# A minibinder against the anaerobic ribonucleoside-triphosphate reductase-activating protein

The target, from Escherichia coli O157:H7, had the sequence: MNYHQYYPVDIVNGPGTRCTLFVSGCVHECPGCYNKSTWRVNSGQPFTKAMEDQIINDLNDTRIKRQGISLSGGDPLHPQNVPDILKLVQRIRAECPGKDIWVWTGYKLDELNAAQMQVVDLINVLVDGKFVQDLKDPSLIWRGSSNQVVHHLR

The starting binder, 89 residues long, had the sequence: QKERIRKKVLELGAKYLKELEALDSPDRDVIIEFYQAFVNMWADRFENEWQVKKYIKAVKYQVENGDPKFLLAGKLLLKILEEVLEFLQ

Predicted structure:
């Protein structure tokens, strides 16, 4: 898979101090969106072993304690992203004890396939649903529109 | 306007970095790492004043409730955000 940005320290994409990864690739194309560059699965840069190793090291860094990681951007559950996301999430569970994992997706929880559910089975929170402009509510925490749901899974 | 914000963030980031470089602390390098991570992220991401306001709220919370090791860095980061917001208005 590819990613657009990695931020080793963040405080607005979920609770506490976090690592944040913005992946490339989205099936939820919005007409008139100027950020179409994040929708293409081949946009951004390759998600390398070195990038994965950096995420693991940052999550385990006791000098700057992170609560966990946020996976967002395009769609982490895009079918082309799922193999790499599953590997990353599995590694975090194995090597980063006590760190939470938050995922934003445009899919709904009840429409996920078996491969996508392997990722969901390993995370703490799923924020599901497409952003819908007519349902935009700036007062919402961690979601942009009222059709989206924050699922506290574990 | 994104390029204007980027230049302003980096200008202010460099300005206040000098205060951290002057620290006589064993934590100086990690404090600089923490500070610089936000400056770089804001230079890369900021497009509008709504994003700046969102981080003002979050950084104020971090200053009041976060790790005291990063108190000075948090205060300087807040100054950057407030000056960027003023620049946009």

The site lay mostly on target loops. The binder's second helix covered the target's Val9, Asp10 and Ile11, along with Tyr7 and Phe22 on strands, while its third helix met Asp10, Ile11 and Val12. The target's Arg63 and Ile64 were held by the binder's second helix and the loop after its third.

All structures and binding effects described here were computed, and would need experiments to confirm them. Each round began from the best design so far, called the parent, and every change was made in the binder.

1. The model indicated that Lys18 to Pro with Arg45 to Ala weakened the interface. Arg45, on the second helix, had rested against the target's Tyr7 and Phe22, and the short alanine reached only Tyr7. Position 18, in the first helix, made no lasting target contact in either form. Lost cover of an aromatic ring was a plausible cause, although proline can also disturb a helix. The parent was kept.

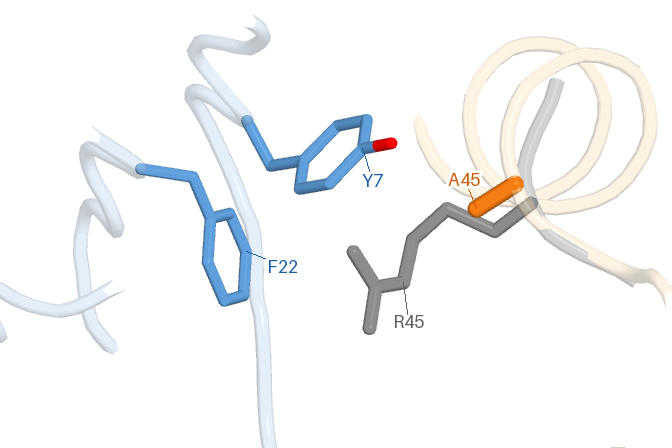
Arg45 to Ala is shown with the old side chain in gray, the new one in orange, and the target's Tyr7 and Phe22 in blue. In every panel, a dashed line is a polar contact in that particular model; some don't hold up in repeat predictions, and the text doesn't count them.

2. Checked in silico, Met41 to Leu with Asp44 to Met looked like a large downgrade. On the second helix, the branched Leu41 kept methionine's contact with the target's Tyr7 but lost Asp10. Met44 lay against the target's Gln5 and gave up aspartate's hydrogen bond to Tyr7. Losing both contacts with polar groups probably contributed, and neither change was retained.

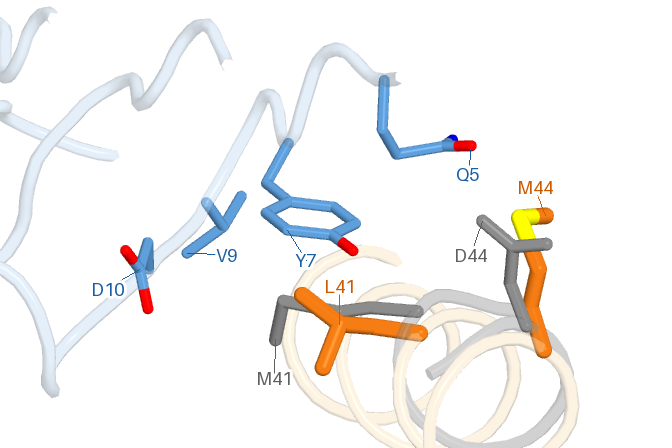
Met41 to Leu and Asp44 to Met are shown with the target's Gln5, Tyr7, Val9 and Asp10.

3. Modeling suggested that, upon changing Ala37 to Phe, Asp44 to Val and Arg45 to Leu, the binder lost affinity. Phe37 extended alanine's contact with the target's Val9 to Pro8 and Ile64. Farther along the second helix, however, Val44 could not hydrogen-bond to the target's Tyr7, and Leu45 fell short of Phe22. These losses may have outweighed the added nonpolar contact, and the parent stood.

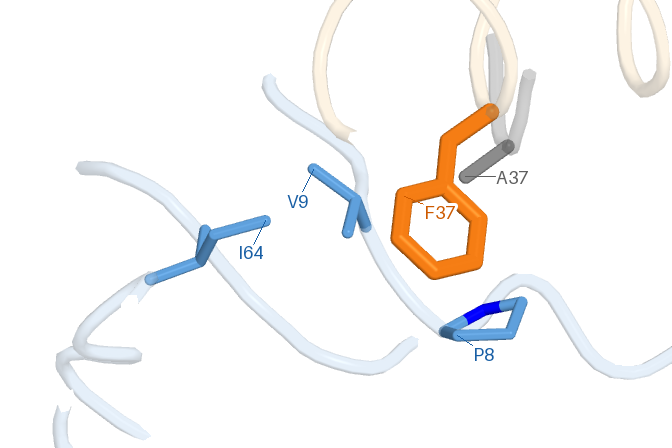
Ala37 to Phe is shown beside the target's Pro8, Val9 and Ile64.

4. For Met41 to Tyr with Ala58 to Tyr, the predicted binding outlook was strongly negative. Tyr41 still met the target's Tyr7 and Asp10, and added Val12 and a hydrogen bond to Asn13. Tyr58, on the third helix, reached the target's Val12 as well as Ile11, while the binder's Lys54 lost Val12. The contacts did not explain so large a decline, though two bulky rings may have crowded the loop. Both were discarded.

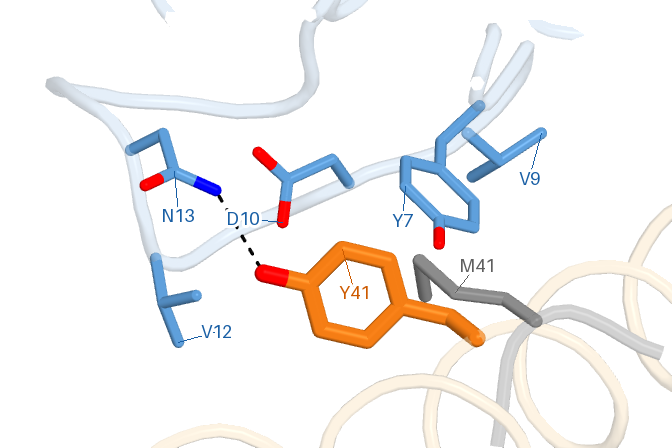
Met41 to Tyr is shown with the target's Tyr7, Asp10, Val12 and Asn13.

5. According to the model, Phe38 to Asn with Met41 to Gln greatly strengthened the interface. Phe38, on the second helix, had lain across the target's Val9, Asp10 and Ile11; asparagine kept Ile11 and hydrogen-bonded to the Val9 backbone. Gln41 preserved methionine's contacts and added a hydrogen bond to the target's Asp10. The binder also shifted, bringing its Phe34 and Trp42 onto the target's Ile11, while its Tyr55 lost a hydrogen bond to Asp10. Amides probably suited the loop's polar groups, but neither change could be credited alone. This design became the parent.

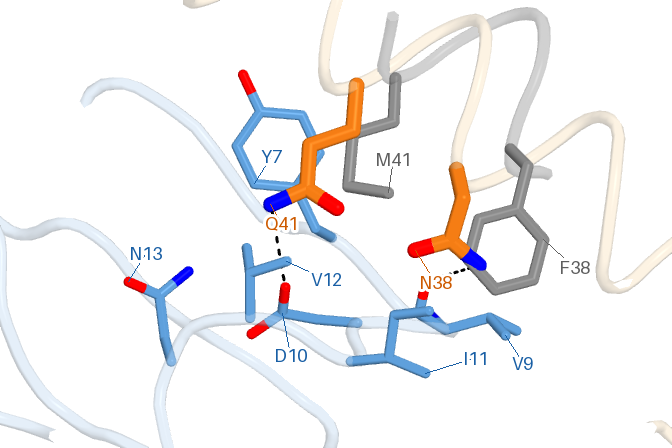
Phe38 to Asn and Met41 to Gln are shown with the target's Tyr7 and Val9 through Asn13.

6. Tested computationally, Arg45 to Tyr with Gln62 to Leu appeared to be a slight downgrade. In the new parent, Gln62 on the third helix hydrogen-bonded to the target backbone at Ile11, Gly14 and Gly16; leucine stayed against Ile11 and Gly16 but could form no such bonds. Tyr45 only grazed the target's Tyr34, whereas arginine had covered Tyr7 and Phe22 and hydrogen-bonded to Asn35. Either loss could have been responsible, and the parent remained.

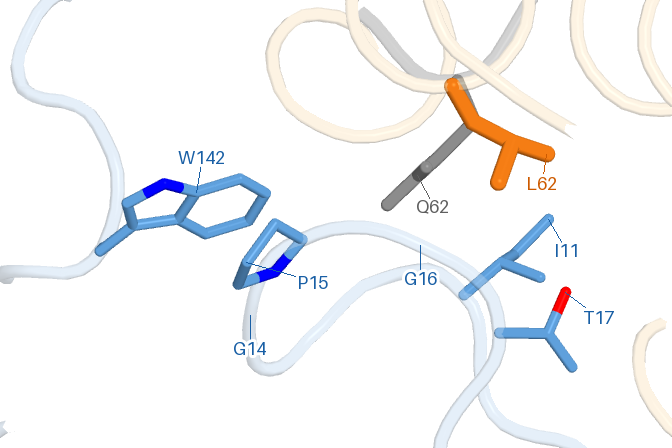
Gln62 to Leu is shown with the target's Ile11, Gly14 through Thr17, and Trp142.

7. The calculations suggested that, with Lys57 to Ile and Tyr61 to Trp, the binder gained a little affinity. Both positions lay on the third helix. Ile57 remained against the target's Ser139 without lysine's backbone hydrogen bond, and Trp61 met the same target residues as tyrosine: Pro15, Ile141 and Trp142. The larger ring may have covered this nonpolar patch better, and the binder's Lys53 also gained contact with the target's Pro138. Both changes were carried forward.

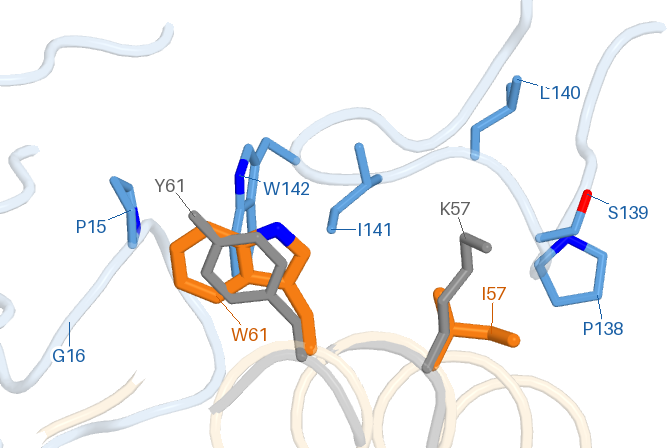
Lys57 to Ile and Tyr61 to Trp are shown with the target's Pro15, Ser139, Ile141 and Trp142.

8. For Glu33 to Phe, Asp44 to Met and Phe70 to Met, the computed binding outlook was about neutral. Phe33, on the second helix, traded a salt bridge with the target's Arg63 for contact with Val9, which the binder's Phe34 and Ala37 then lost. Met44 gave up the hydrogen bond to the target's Tyr7, and the loop residue Met70 met the target's Ile64 as phenylalanine had. Nonpolar contact seemed mainly to have been redistributed, and the parent was kept.

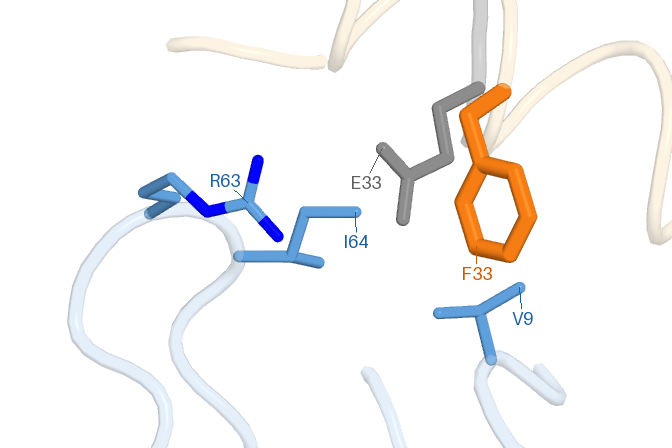
Glu33 to Phe is shown beside the target's Val9, Arg63 and Ile64.

9. The model indicated that Asp44 to Glu with Trp50 to Phe left the interface about as strong as before. Glu44 preserved the hydrogen bond to the target's Tyr7 and also leaned against that residue. Phe50, on the third helix, retained tryptophan's contacts with the target's Tyr34, Phe131, Lys136 and Pro138 and added Asp137. Each replacement apparently supplied similar chemistry, and neither was adopted in this round.

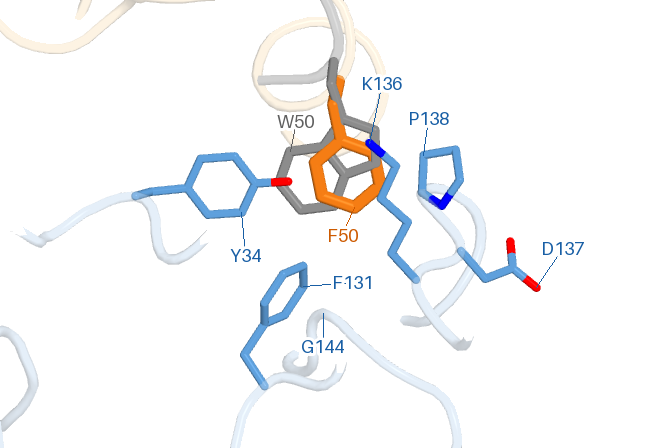
Trp50 to Phe is shown with the target's Tyr34, Phe131 and Lys136 through Pro138.

10. Checked in silico, Lys18 to Pro with Asp44 to Glu looked like an even exchange. Glu44 again bonded to and lay against the target's Tyr7, while position 18 stayed out of the interface. The tolerance of proline here hinted that removing Arg45 had caused the decline in the first round, although the parents differed. The changes were set aside.

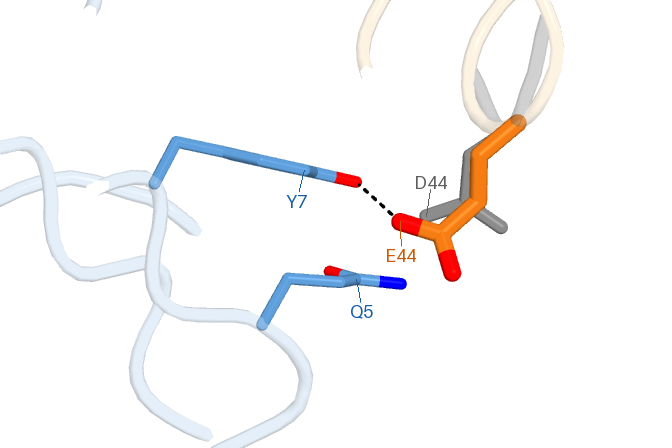
Asp44 to Glu is shown beside the target's Gln5 and Tyr7.

11. Modeling suggested that, upon changing Gln41 to Phe, Asp44 to Met and Gln62 to Ile, the binder lost affinity. Phe41 added contact with the target's Val12 but forfeited the hydrogen bond to Asp10. Met44 lost the bond to the target's Tyr7, and Ile62 those to its loop backbone. The binder's Trp61 also came away from the target's Ile141 and Trp142. Nonpolar contact seemed a poor substitute for these polar links taken together, and the parent stood.

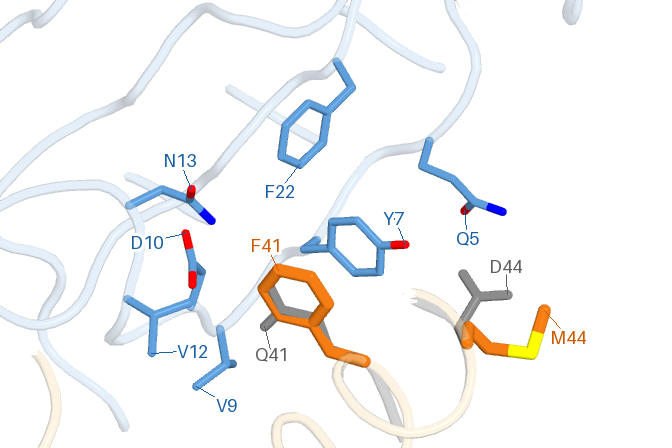
Gln41 to Phe and Asp44 to Met are shown with the target's Gln5, Tyr7, Asp10 and Val12.

12. For Gln36 to Asn, Asp44 to Glu and Gly74 to Met, the predicted binding outlook was slightly positive. Position 36, on the second helix, had no persistent target contact before or after, and Glu44 kept the hydrogen bond to the target's Tyr7. Met74, on the fourth helix, brushed the target's Ile11, which glycine had not reached. Since Glu44 had appeared in two neutral rounds, the other changes may have mattered more, perhaps because methionine favors a helix more than glycine does. All three passed into the parent.

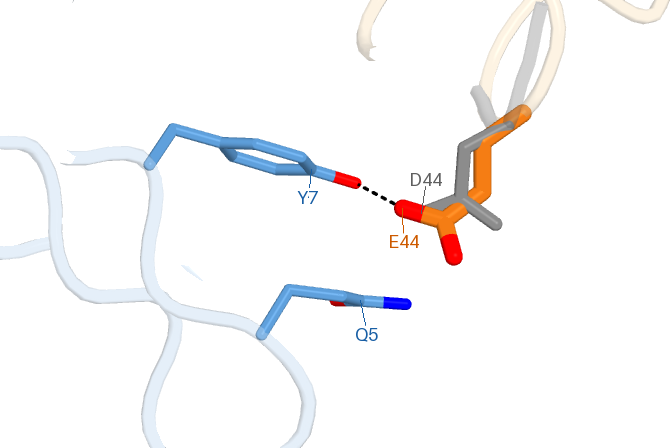
Asp44 to Glu is shown with the target's Gln5 and Tyr7.

13. In the model, Phe34 to His with Lys69 to Val left the strength of the interface essentially unchanged. His34, on the second helix, kept the target's Val9 and Thr17 and hydrogen-bonded to the latter, but lost Ile11 and Ile64. In the binder's loop, Val69 gave up lysine's bond to the backbone of the target's Arg63. New hydrogen bonds, including one from the binder's Asn38 to the target's Ile11 backbone, may have compensated. The parent was retained.

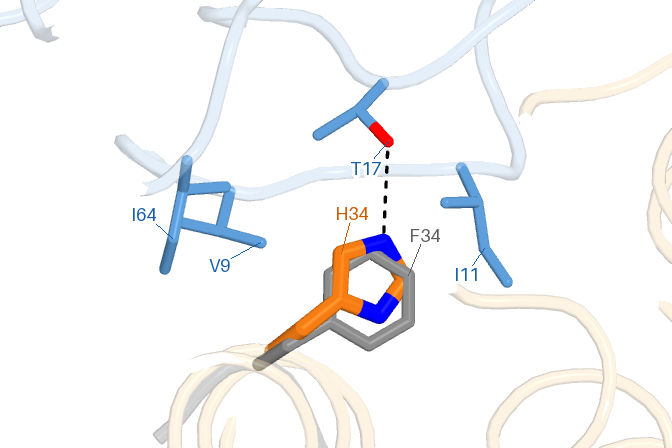
Phe34 to His is shown among the target's Val9, Ile11, Thr17 and Ile64.

14. Examined computationally, Trp42 to Phe with Trp50 to Phe seemed to make little difference. Trp42, on the second helix, had covered the target's Ile11 and Val12, whereas phenylalanine only skimmed Val12. Phe50 kept most of tryptophan's partners, exchanging the target's Gly144 for Asp137. Neither large ring appeared essential, but the parent remained.

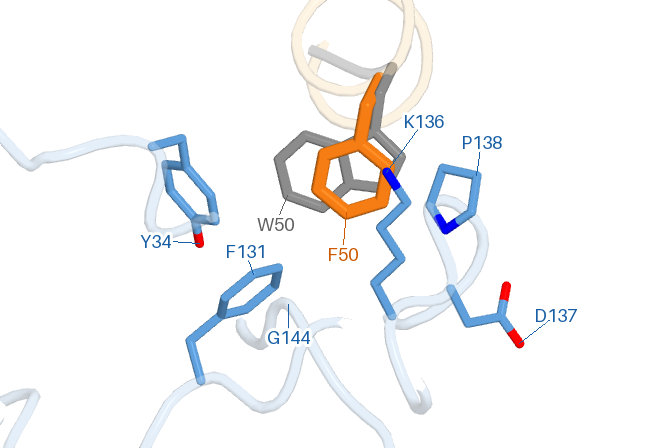
Trp50 to Phe is shown with the target's Tyr34, Phe131, Asp137, Pro138 and Gly144.

15. Modeling suggested that, with Gln41 to Lys and Ile57 to Arg, the binder retained its affinity. Lys41 stayed against the target's Tyr7 and replaced the hydrogen bond to Asp10 with a salt bridge. Arg57 added a bond to the backbone of the target's Ser139 and reached Ile141. The cost of drawing charged groups out of water may have cancelled these gains, and the changes were not adopted.

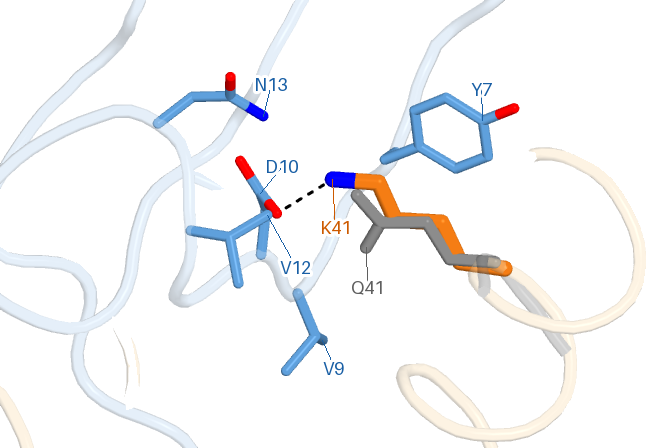
Gln41 to Lys is shown with the target's Tyr7, Asp10, Val12 and Asn13.

The best design came from round 12 and was predicted to bind far better than the start. It carried Gln36 to Asn, Phe38 to Asn, Met41 to Gln, Asp44 to Glu, Lys57 to Ile, Tyr61 to Trp and Gly74 to Met.

Its sequence was: QKERIRKKVLELGAKYLKELEALDSPDRDVIIEFYNANVNQWAERFENEWQVKKYIIAVKWQVENGDPKFLLAMKLLLKILEEVLEFLQ

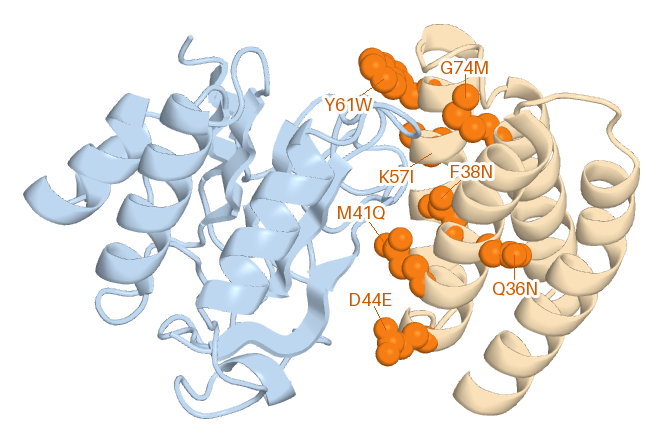
The final complex is shown with the target in pale blue, the binder in pale orange, and side chains that differ from the start as orange spheres.

The predictions favored a binder that met the polar groups of the target's Val9 to Gly16 loop while covering its nonpolar side chains. The largest gain came from pairing Asn38 with Gln41, although the Asn38 backbone bond came and went between models. Binder position 41 suited a long polar side chain able to engage the target's Asp10, either glutamine or lysine; designs with leucine, tyrosine or phenylalanine there all fared worse, though each carried other changes. The models also favored Gln62 against the loop backbone and Arg45 across the target's Tyr7 and Phe22.

Around this center, the favored binder placed aromatic rings at positions 50 and 61, against the patches around the target's Pro138 and Trp142, while its Val30, Phe34 and Phe70 covered the target's Ile64. Either acidic residue at binder position 44 could bond to the target's Tyr7, though one neutral design did without that link. The predictions argued against replacing Arg45, placing bulky rings at both 41 and 58, or trading several hydrogen bonds at once for nonpolar contact.